Substitutions in a minibinder against the ribonuclease P protein

The target is the protein component of ribonuclease P from Alphaproteobacteria.

Target sequence: MIKAPETLTKRSDFVKLNKGGKHVRAAFVIRFDRNDIGWPRIGITASKKIGNAVARNRAKRRLRAAIRACHPKLMGKAIDINIIARTNILDIAHADLIQDLTACFDLIGGESA

Starting binder sequence: MSLEKEYDKLMKKLDKVAKKYEEKGIISKDVDKADKKVDNLVEKIEDLGEATEEMIKELDSLIEEFEKKVIELIKENQ

All structures and binding effects described here are inferred by computation, not observed in experiments.

Round 1 makes G49D in a binder loop, and predicted affinity is much lower than for the starting sequence. The glycine only grazes target M1 and K3, and the aspartate makes equally faint contact along target M1 to A4. Elsewhere, binder V42 leaves target R61, while binder D15 meets target R62 and binder E46 gains a salt bridge to target R64. These contacts do not explain so large a loss, though the loop may need the backbone freedom of glycine. The starting design remains the parent sequence.

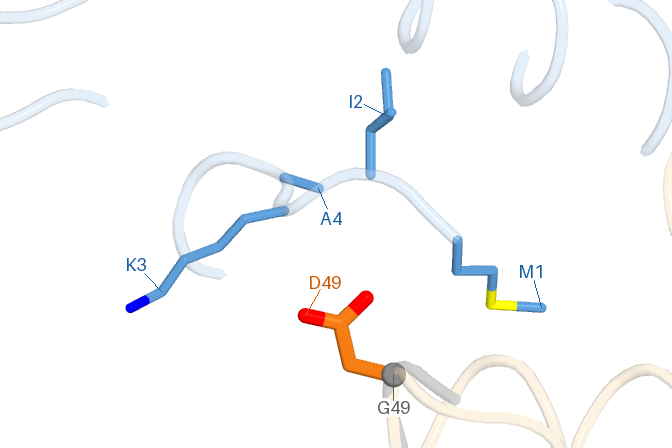
G49D beside target M1, I2, K3 and A4, with the old binder laid onto the new pose; in the close-ups the old side chain is gray, the new one orange and target residues blue. Only one of the repeated predictions is pictured each time, with dashes for its possible hydrogen bonds; the text follows the consensus of the predictions, so the two can differ.

Round 2 tries D35N in the binder's second helix, which is predicted to be severely damaging. The aspartate rests against target V54, hydrogen bonds to target N57 and forms a salt bridge with target R61. Asparagine has nearly the same shape but no charge, and the variant cannot be placed reliably on the target. This suggests that the starting sequence leans heavily on that salt bridge, and D35 stays.

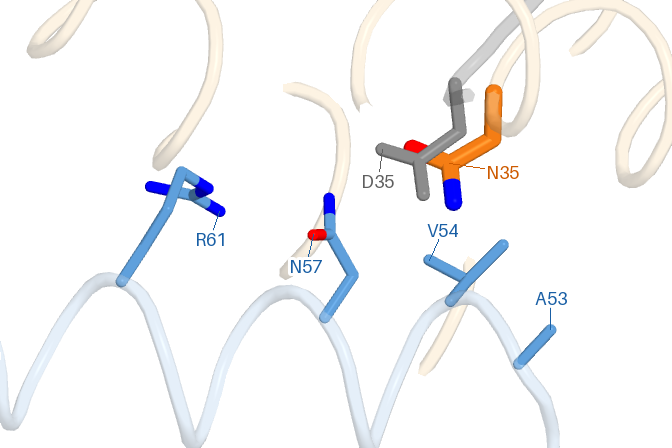
D35N with target A53, V54, N57 and R61.

In round 3, the binder loop substitution E50R scores far below the parent sequence. The glutamate has only a glancing contact with target M1, yet with arginine no dependable binding mode emerges. Losing so small a contact is an unlikely cause. More plausibly, reversing the charge makes the binder a poorer partner for an arginine-rich target surface.

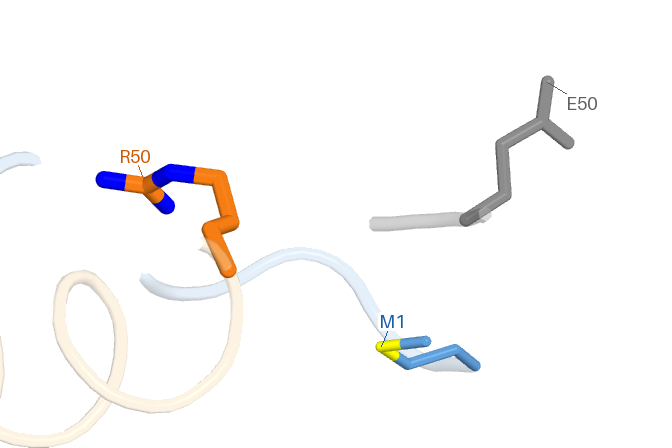
E50R near target M1, with the variant laid onto the parent's pose.

Round 4 combines D35E and D47N in the binder's second helix, giving a much poorer predicted binder. Glutamate keeps the charge that D35 offers target R61 but carries it one methylene farther out, while D47N neutralizes a side chain that just brushes target K3. The modelled complex is too uncertain to show new contacts, and the cost cannot be divided between the two substitutions. Neither is kept.

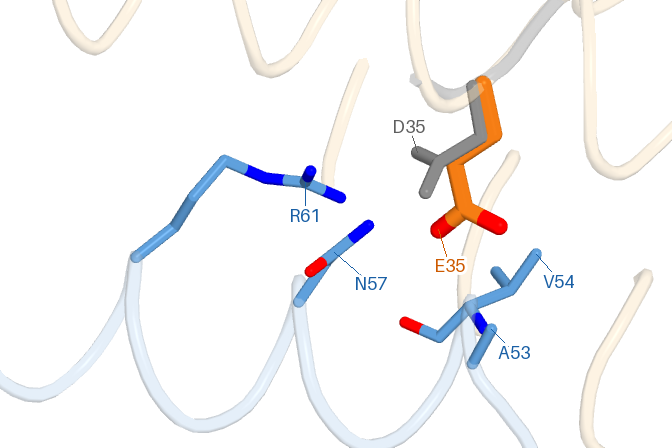
D35E with target A53, V54, N57 and R61, the variant superimposed on the parent's pose.

Round 5 introduces D35S, and predicted affinity falls sharply. Serine can hydrogen bond, but it is neutral and shorter than aspartate, so it probably cannot serve target N57 and R61 together as the carboxylate does. The variant has no trustworthy position on the target and is dropped.

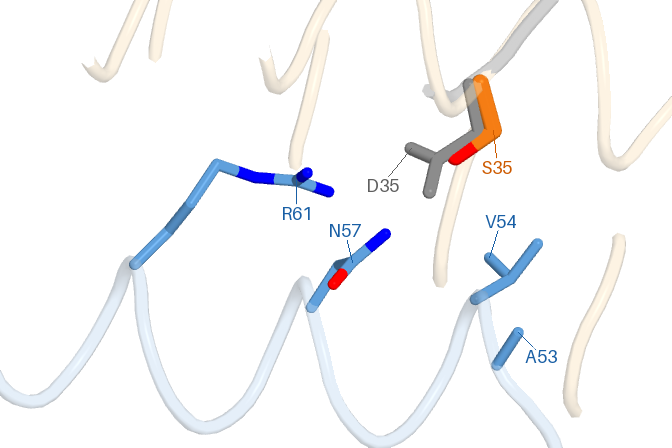
D35S, overlaid on the parent's pose, with target A53, V54, N57 and R61.

Round 6 makes D32E in the binder's second helix, a substitution predicted to be advantageous. The aspartate hardly reaches target V54, whereas the glutamate lies against target A53. Contacts also appear farther away: binder I27 settles against target N52, and binder E4 hydrogen bonds to the backbone of target M1. The extra methylene seems to improve the fit against this target helix while preserving the negative charge. D32E enters the parent sequence.

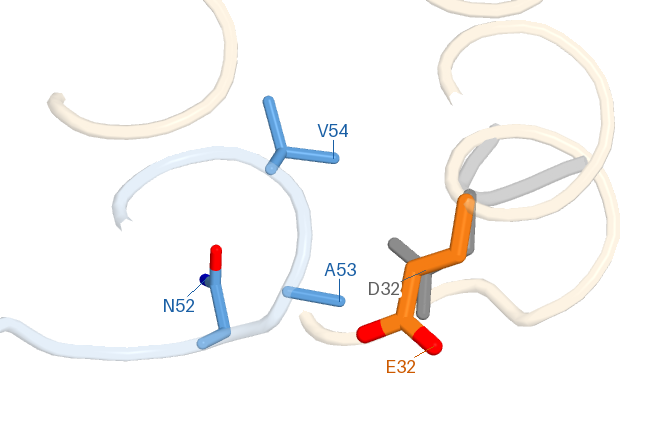
D32E alongside target N52, A53 and V54.

In round 7, D35Y is predicted to destabilize the complex greatly relative to this new parent. A large, neutral ring replaces the compact acid that engages target V54, N57 and R61, and no convincing docked arrangement remains. Crowding may well add to the loss of the salt bridge.

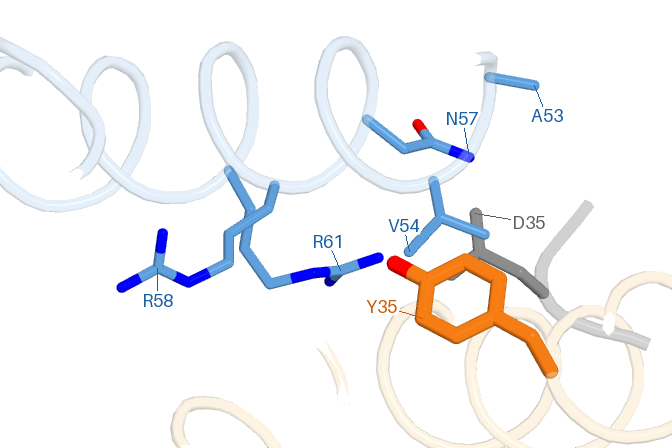
D35Y among target A53, V54, N57, R58 and R61.

Round 8 pairs V31F with D47N, both in the binder's second helix, and scores below the parent sequence. Despite its size, phenylalanine only skims target V54, just as valine does. Binder N47 gives up the aspartate's marginal contact with target K3, and binder I27 comes away from target N52. The added bulk brings no evident packing, although either substitution could be responsible for the decline.

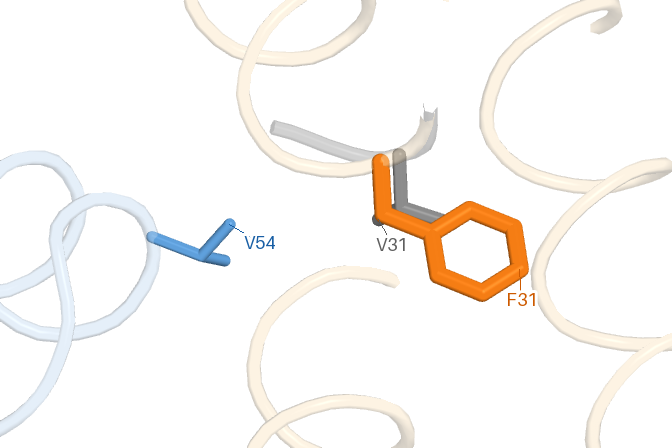
V31F next to target V54.

Round 9 shortens an acid in the same helix with E43D, and predicted affinity is lower. The glutamate forms a salt bridge with target R64, but the aspartate pairs with target R61 instead. The binder shifts, and its E4 loses both its packing and its hydrogen bond with target M1. Since the charge is unchanged, reach probably matters here, and aspartate's weaker helix propensity may contribute. E43 is retained.

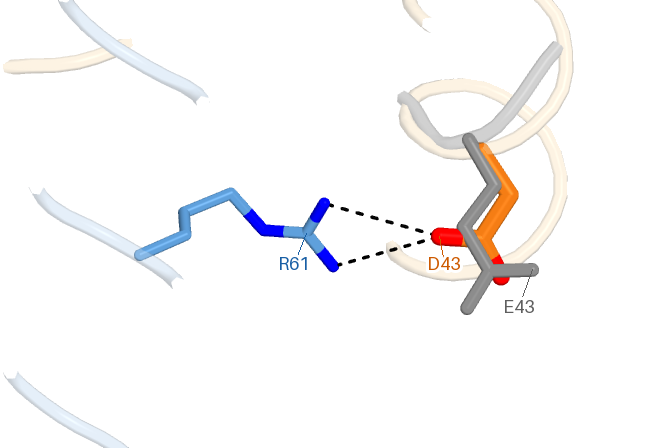
E43D and target R61, with the old binder laid onto the new pose.

Round 10 places K19Q in the binder's first helix, where it is predicted to be tolerated, with little change either way. The lysine lies against target R58, bringing two positive charges close together. Glutamine keeps the packing without the like charge, so any repulsion appears to cost little, perhaps because binder D15 and E22 already pair with that arginine. The parent sequence keeps K19.

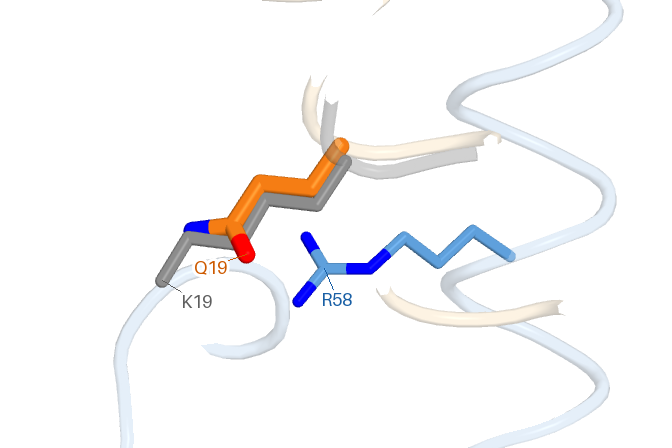
K19Q beside target R58.

In round 11, E22F, also in the first helix, yields a poorer predicted binder. The glutamate touches target A55 and makes a salt bridge with target R58. Phenylalanine keeps the A55 contact and reaches target L90, and binder K19 no longer holds its charge near R58, but the salt bridge is gone. The ring's packing apparently does not repay that loss, and the substitution is discarded.

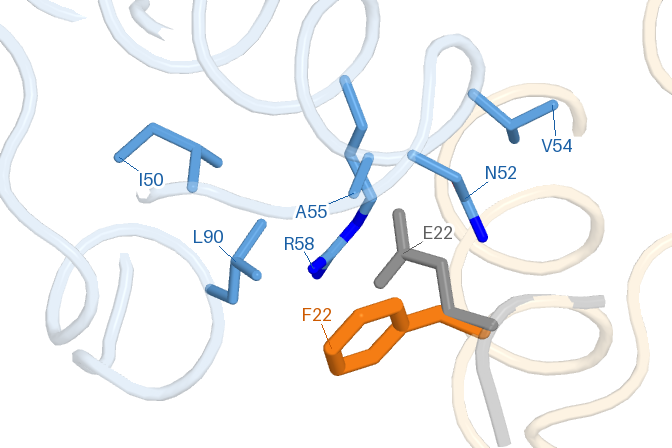
E22F with target I50, N52, V54, A55, R58 and L90.

Round 12 tests D35Q, which scores far below the parent sequence. Glutamine is both longer than aspartate and uncharged, so it probably misplaces the hydrogen bond to target N57 while also giving up the salt bridge to target R61. The binder's placement is too uncertain to confirm this.

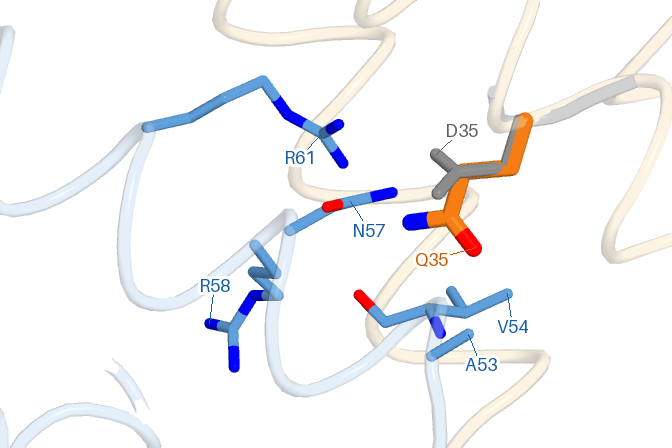
D35Q on the parent's pose, with target A53, V54, N57, R58 and R61.

Round 13 adds an acid to the binder's second helix with V42E, and predicted affinity is essentially unchanged. In the current parent, valine makes only light contact with target R61 and R64. Glutamate packs against both and forms a salt bridge with R64. Binder E43 also gains packing on that arginine, while binder M11 loses its contact with target R61. The new ion pair may merely offset the lost packing and the cost of desolvating a carboxylate. V42 stays.

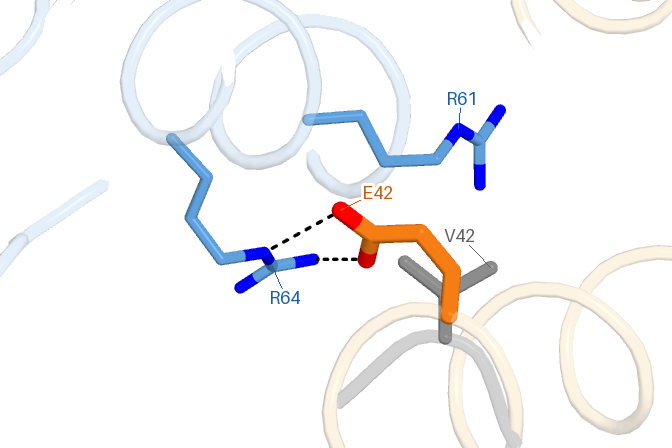
V42E with target R61 and R64.

Round 14 makes Y7I in the binder's first helix and E32L in its second, and together they are predicted to be very damaging. The tyrosine lightly touches target M1 and R68, whereas isoleucine has no persistent partner on the target. Leucine at 32 lies against target V54 in place of A53. The contacts of binder E4 with the target M1 backbone and of binder I27 with target N52, both of which arrived with D32E, disappear. Undoing that arrangement may be part of the penalty, but the share due to Y7I is unknown.

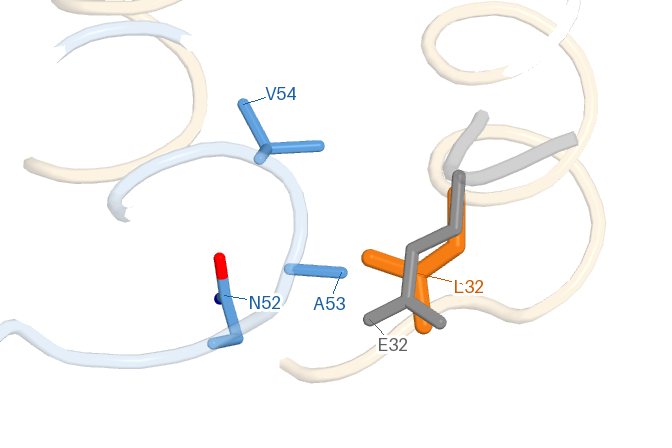
E32L near target N52, A53 and V54.

In round 15, F66I in the binder's third helix scores about level with the parent sequence. The phenylalanine is at the fringe of target V54, and isoleucine makes no lasting target contact. Binder E4 gains packing on target I2, while binder E46 gains a main-chain hydrogen bond with target A4 and loses packing on target R64. The ring seems to contribute little to the interface, and the substitution is not carried forward.

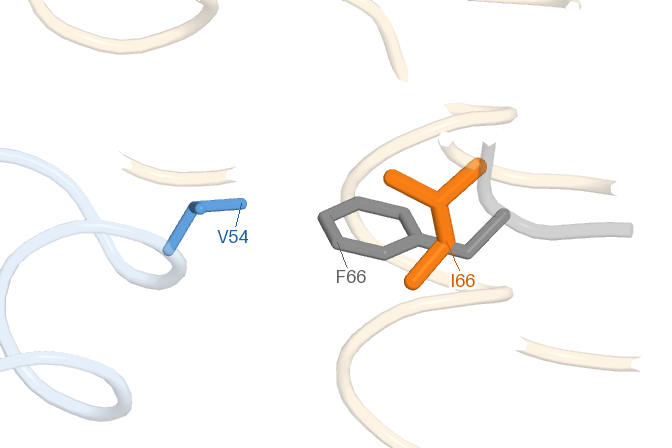
F66I and target V54.

Round 16 brings K36Q to the binder's second helix, and it is predicted to stabilize the complex. The lysine scarcely contacts target N57, but glutamine hydrogen bonds to it. The substitution also removes a positive charge near a basic surface. Either effect could help, and the gain comes despite lost packing of binder M11 on target R61 and of binder E46 on target R64. The parent sequence now carries D32E and K36Q.

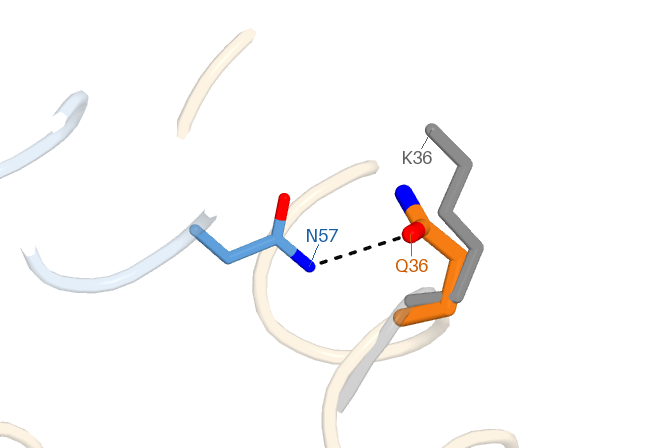
K36Q beside target N57.

Round 17 combines E22V with D35L, and predicted affinity is far lower. In the parent, binder E22 packs against target A55 and R58 and forms a salt bridge with the latter, while binder D35 engages target V54, N57 and R61. Neither hydrophobic replacement holds a consistent target contact, and the binder adopts a different pose. Two salt bridges and a hydrogen bond go with no packing from these residues in return, which likely explains the result, though the substitutions are not separated.

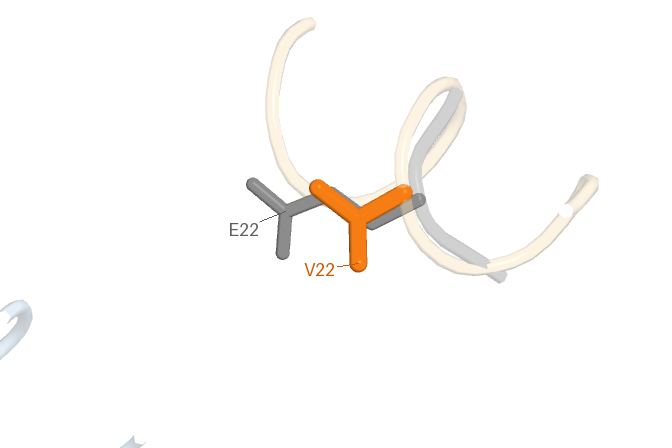
E22V with the old binder laid onto the new pose and no target residue near enough to draw.

Round 18 combines E22I with D35N, and the variant is a better predicted binder. Isoleucine gives up the salt bridge to target R58 but keeps the packing on target A55 and R58 and extends it to V54. Asparagine gives up the salt bridge to target R61 but preserves the contact with target V54 and the hydrogen bond to target N57. Farther along, target R64 gains a salt bridge with binder D47 and loses those with binder D39 and E43. Both substitutions join the parent sequence.

The contrast with round 2, where D35N alone is predicted to be severely damaging, shows that the need for this charge depends on context. Added packing from binder I22, or the contacts already supplied by E32 and Q36, may hold the binder well enough for a neutral residue of aspartate's shape to serve. E22I is never tried alone, so the gain belongs to the pair.

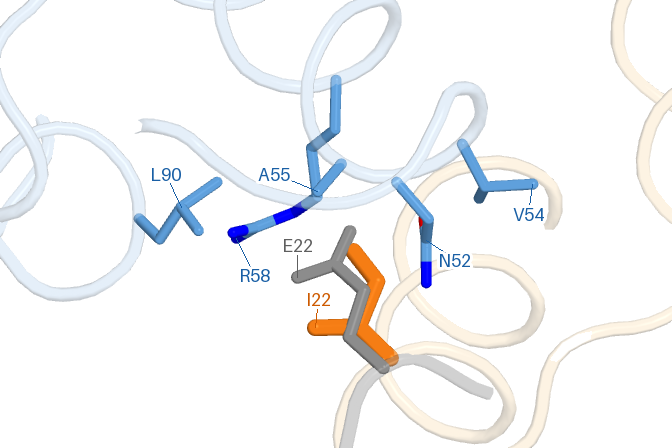
E22I with target N52, V54, A55, R58 and L90.

Round 19 makes the binder loop substitution E50K, which is predicted to destabilize the complex strongly. A faint contact with target M1 gives way to faint ones with target A4 and T7. Binder Y7 and I45 both come off target M1, and binder D39 loses its packing on target R61, although binder E43 recovers its salt bridge to target R64. As with E50R, a positive charge here appears unfavorable, perhaps because it disturbs how the target's N-terminal segment lies against the binder. E50 is kept.

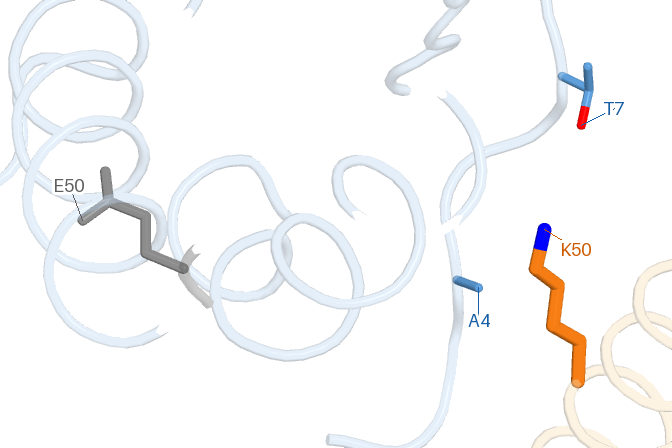
E50K near target A4 and T7, with the old binder superimposed on the new pose.

The best design is the one from round 18, carrying E22I, D32E, D35N and K36Q. It is a far better predicted binder than the starting sequence, and its interface is modelled with confidence.

Final binder sequence: MSLEKEYDKLMKKLDKVAKKYIEKGIISKDVEKANQKVDNLVEKIEDLGEATEEMIKELDSLIEEFEKKVIELIKENQ

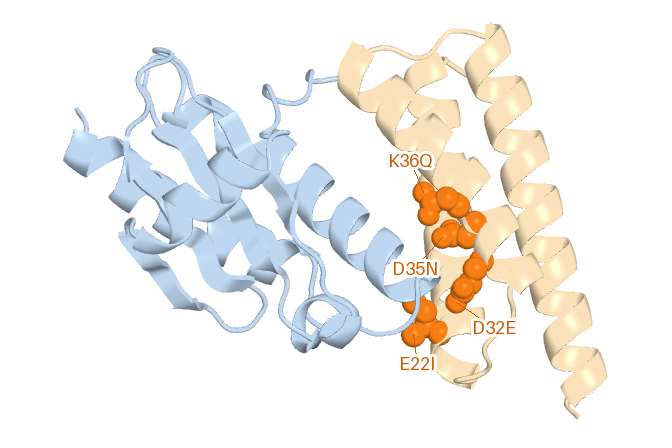
The whole final complex, with the target pale blue, the binder pale orange and the side chains that differ from the start as orange spheres.

The predictions favor a binder that meets the target's arginines with acids and covers the neighboring N52 to N57 stretch with close packing and hydrogen bonds. In the final model, binder D15 pairs with target R58, binder D39 with target R61, binder E46 with target R64 and R68, and binder D47 with target R64. Binder L14 adds packing on target R61, and glutamate is preferred to aspartate at binder position 43. Over the uncharged stretch, binder Y21 and I22 cover target V54, with I22 also reaching A55, while binder I27 meets target N52 and binder E32 meets target A53. The amides of binder N35 and Q36 hydrogen bond to target N57, and binder E4, Y7 and I45 gather around target M1.

At binder position 35, the predictions favor aspartate's size and hydrogen bonding, with asparagine succeeding only in the company of I22, E32 and Q36. Every variant with a longer, shorter or hydrophobic residue there fares far worse. They also argue against a positive charge at binder position 50, aspartate in place of the loop glycine at 49, and phenylalanine at 22. An extra salt bridge from position 42 or the removal of a like charge at 19 brings no clear predicted gain, so the modelled preference is for side chains whose length and shape fit their target partners as well as their charge does.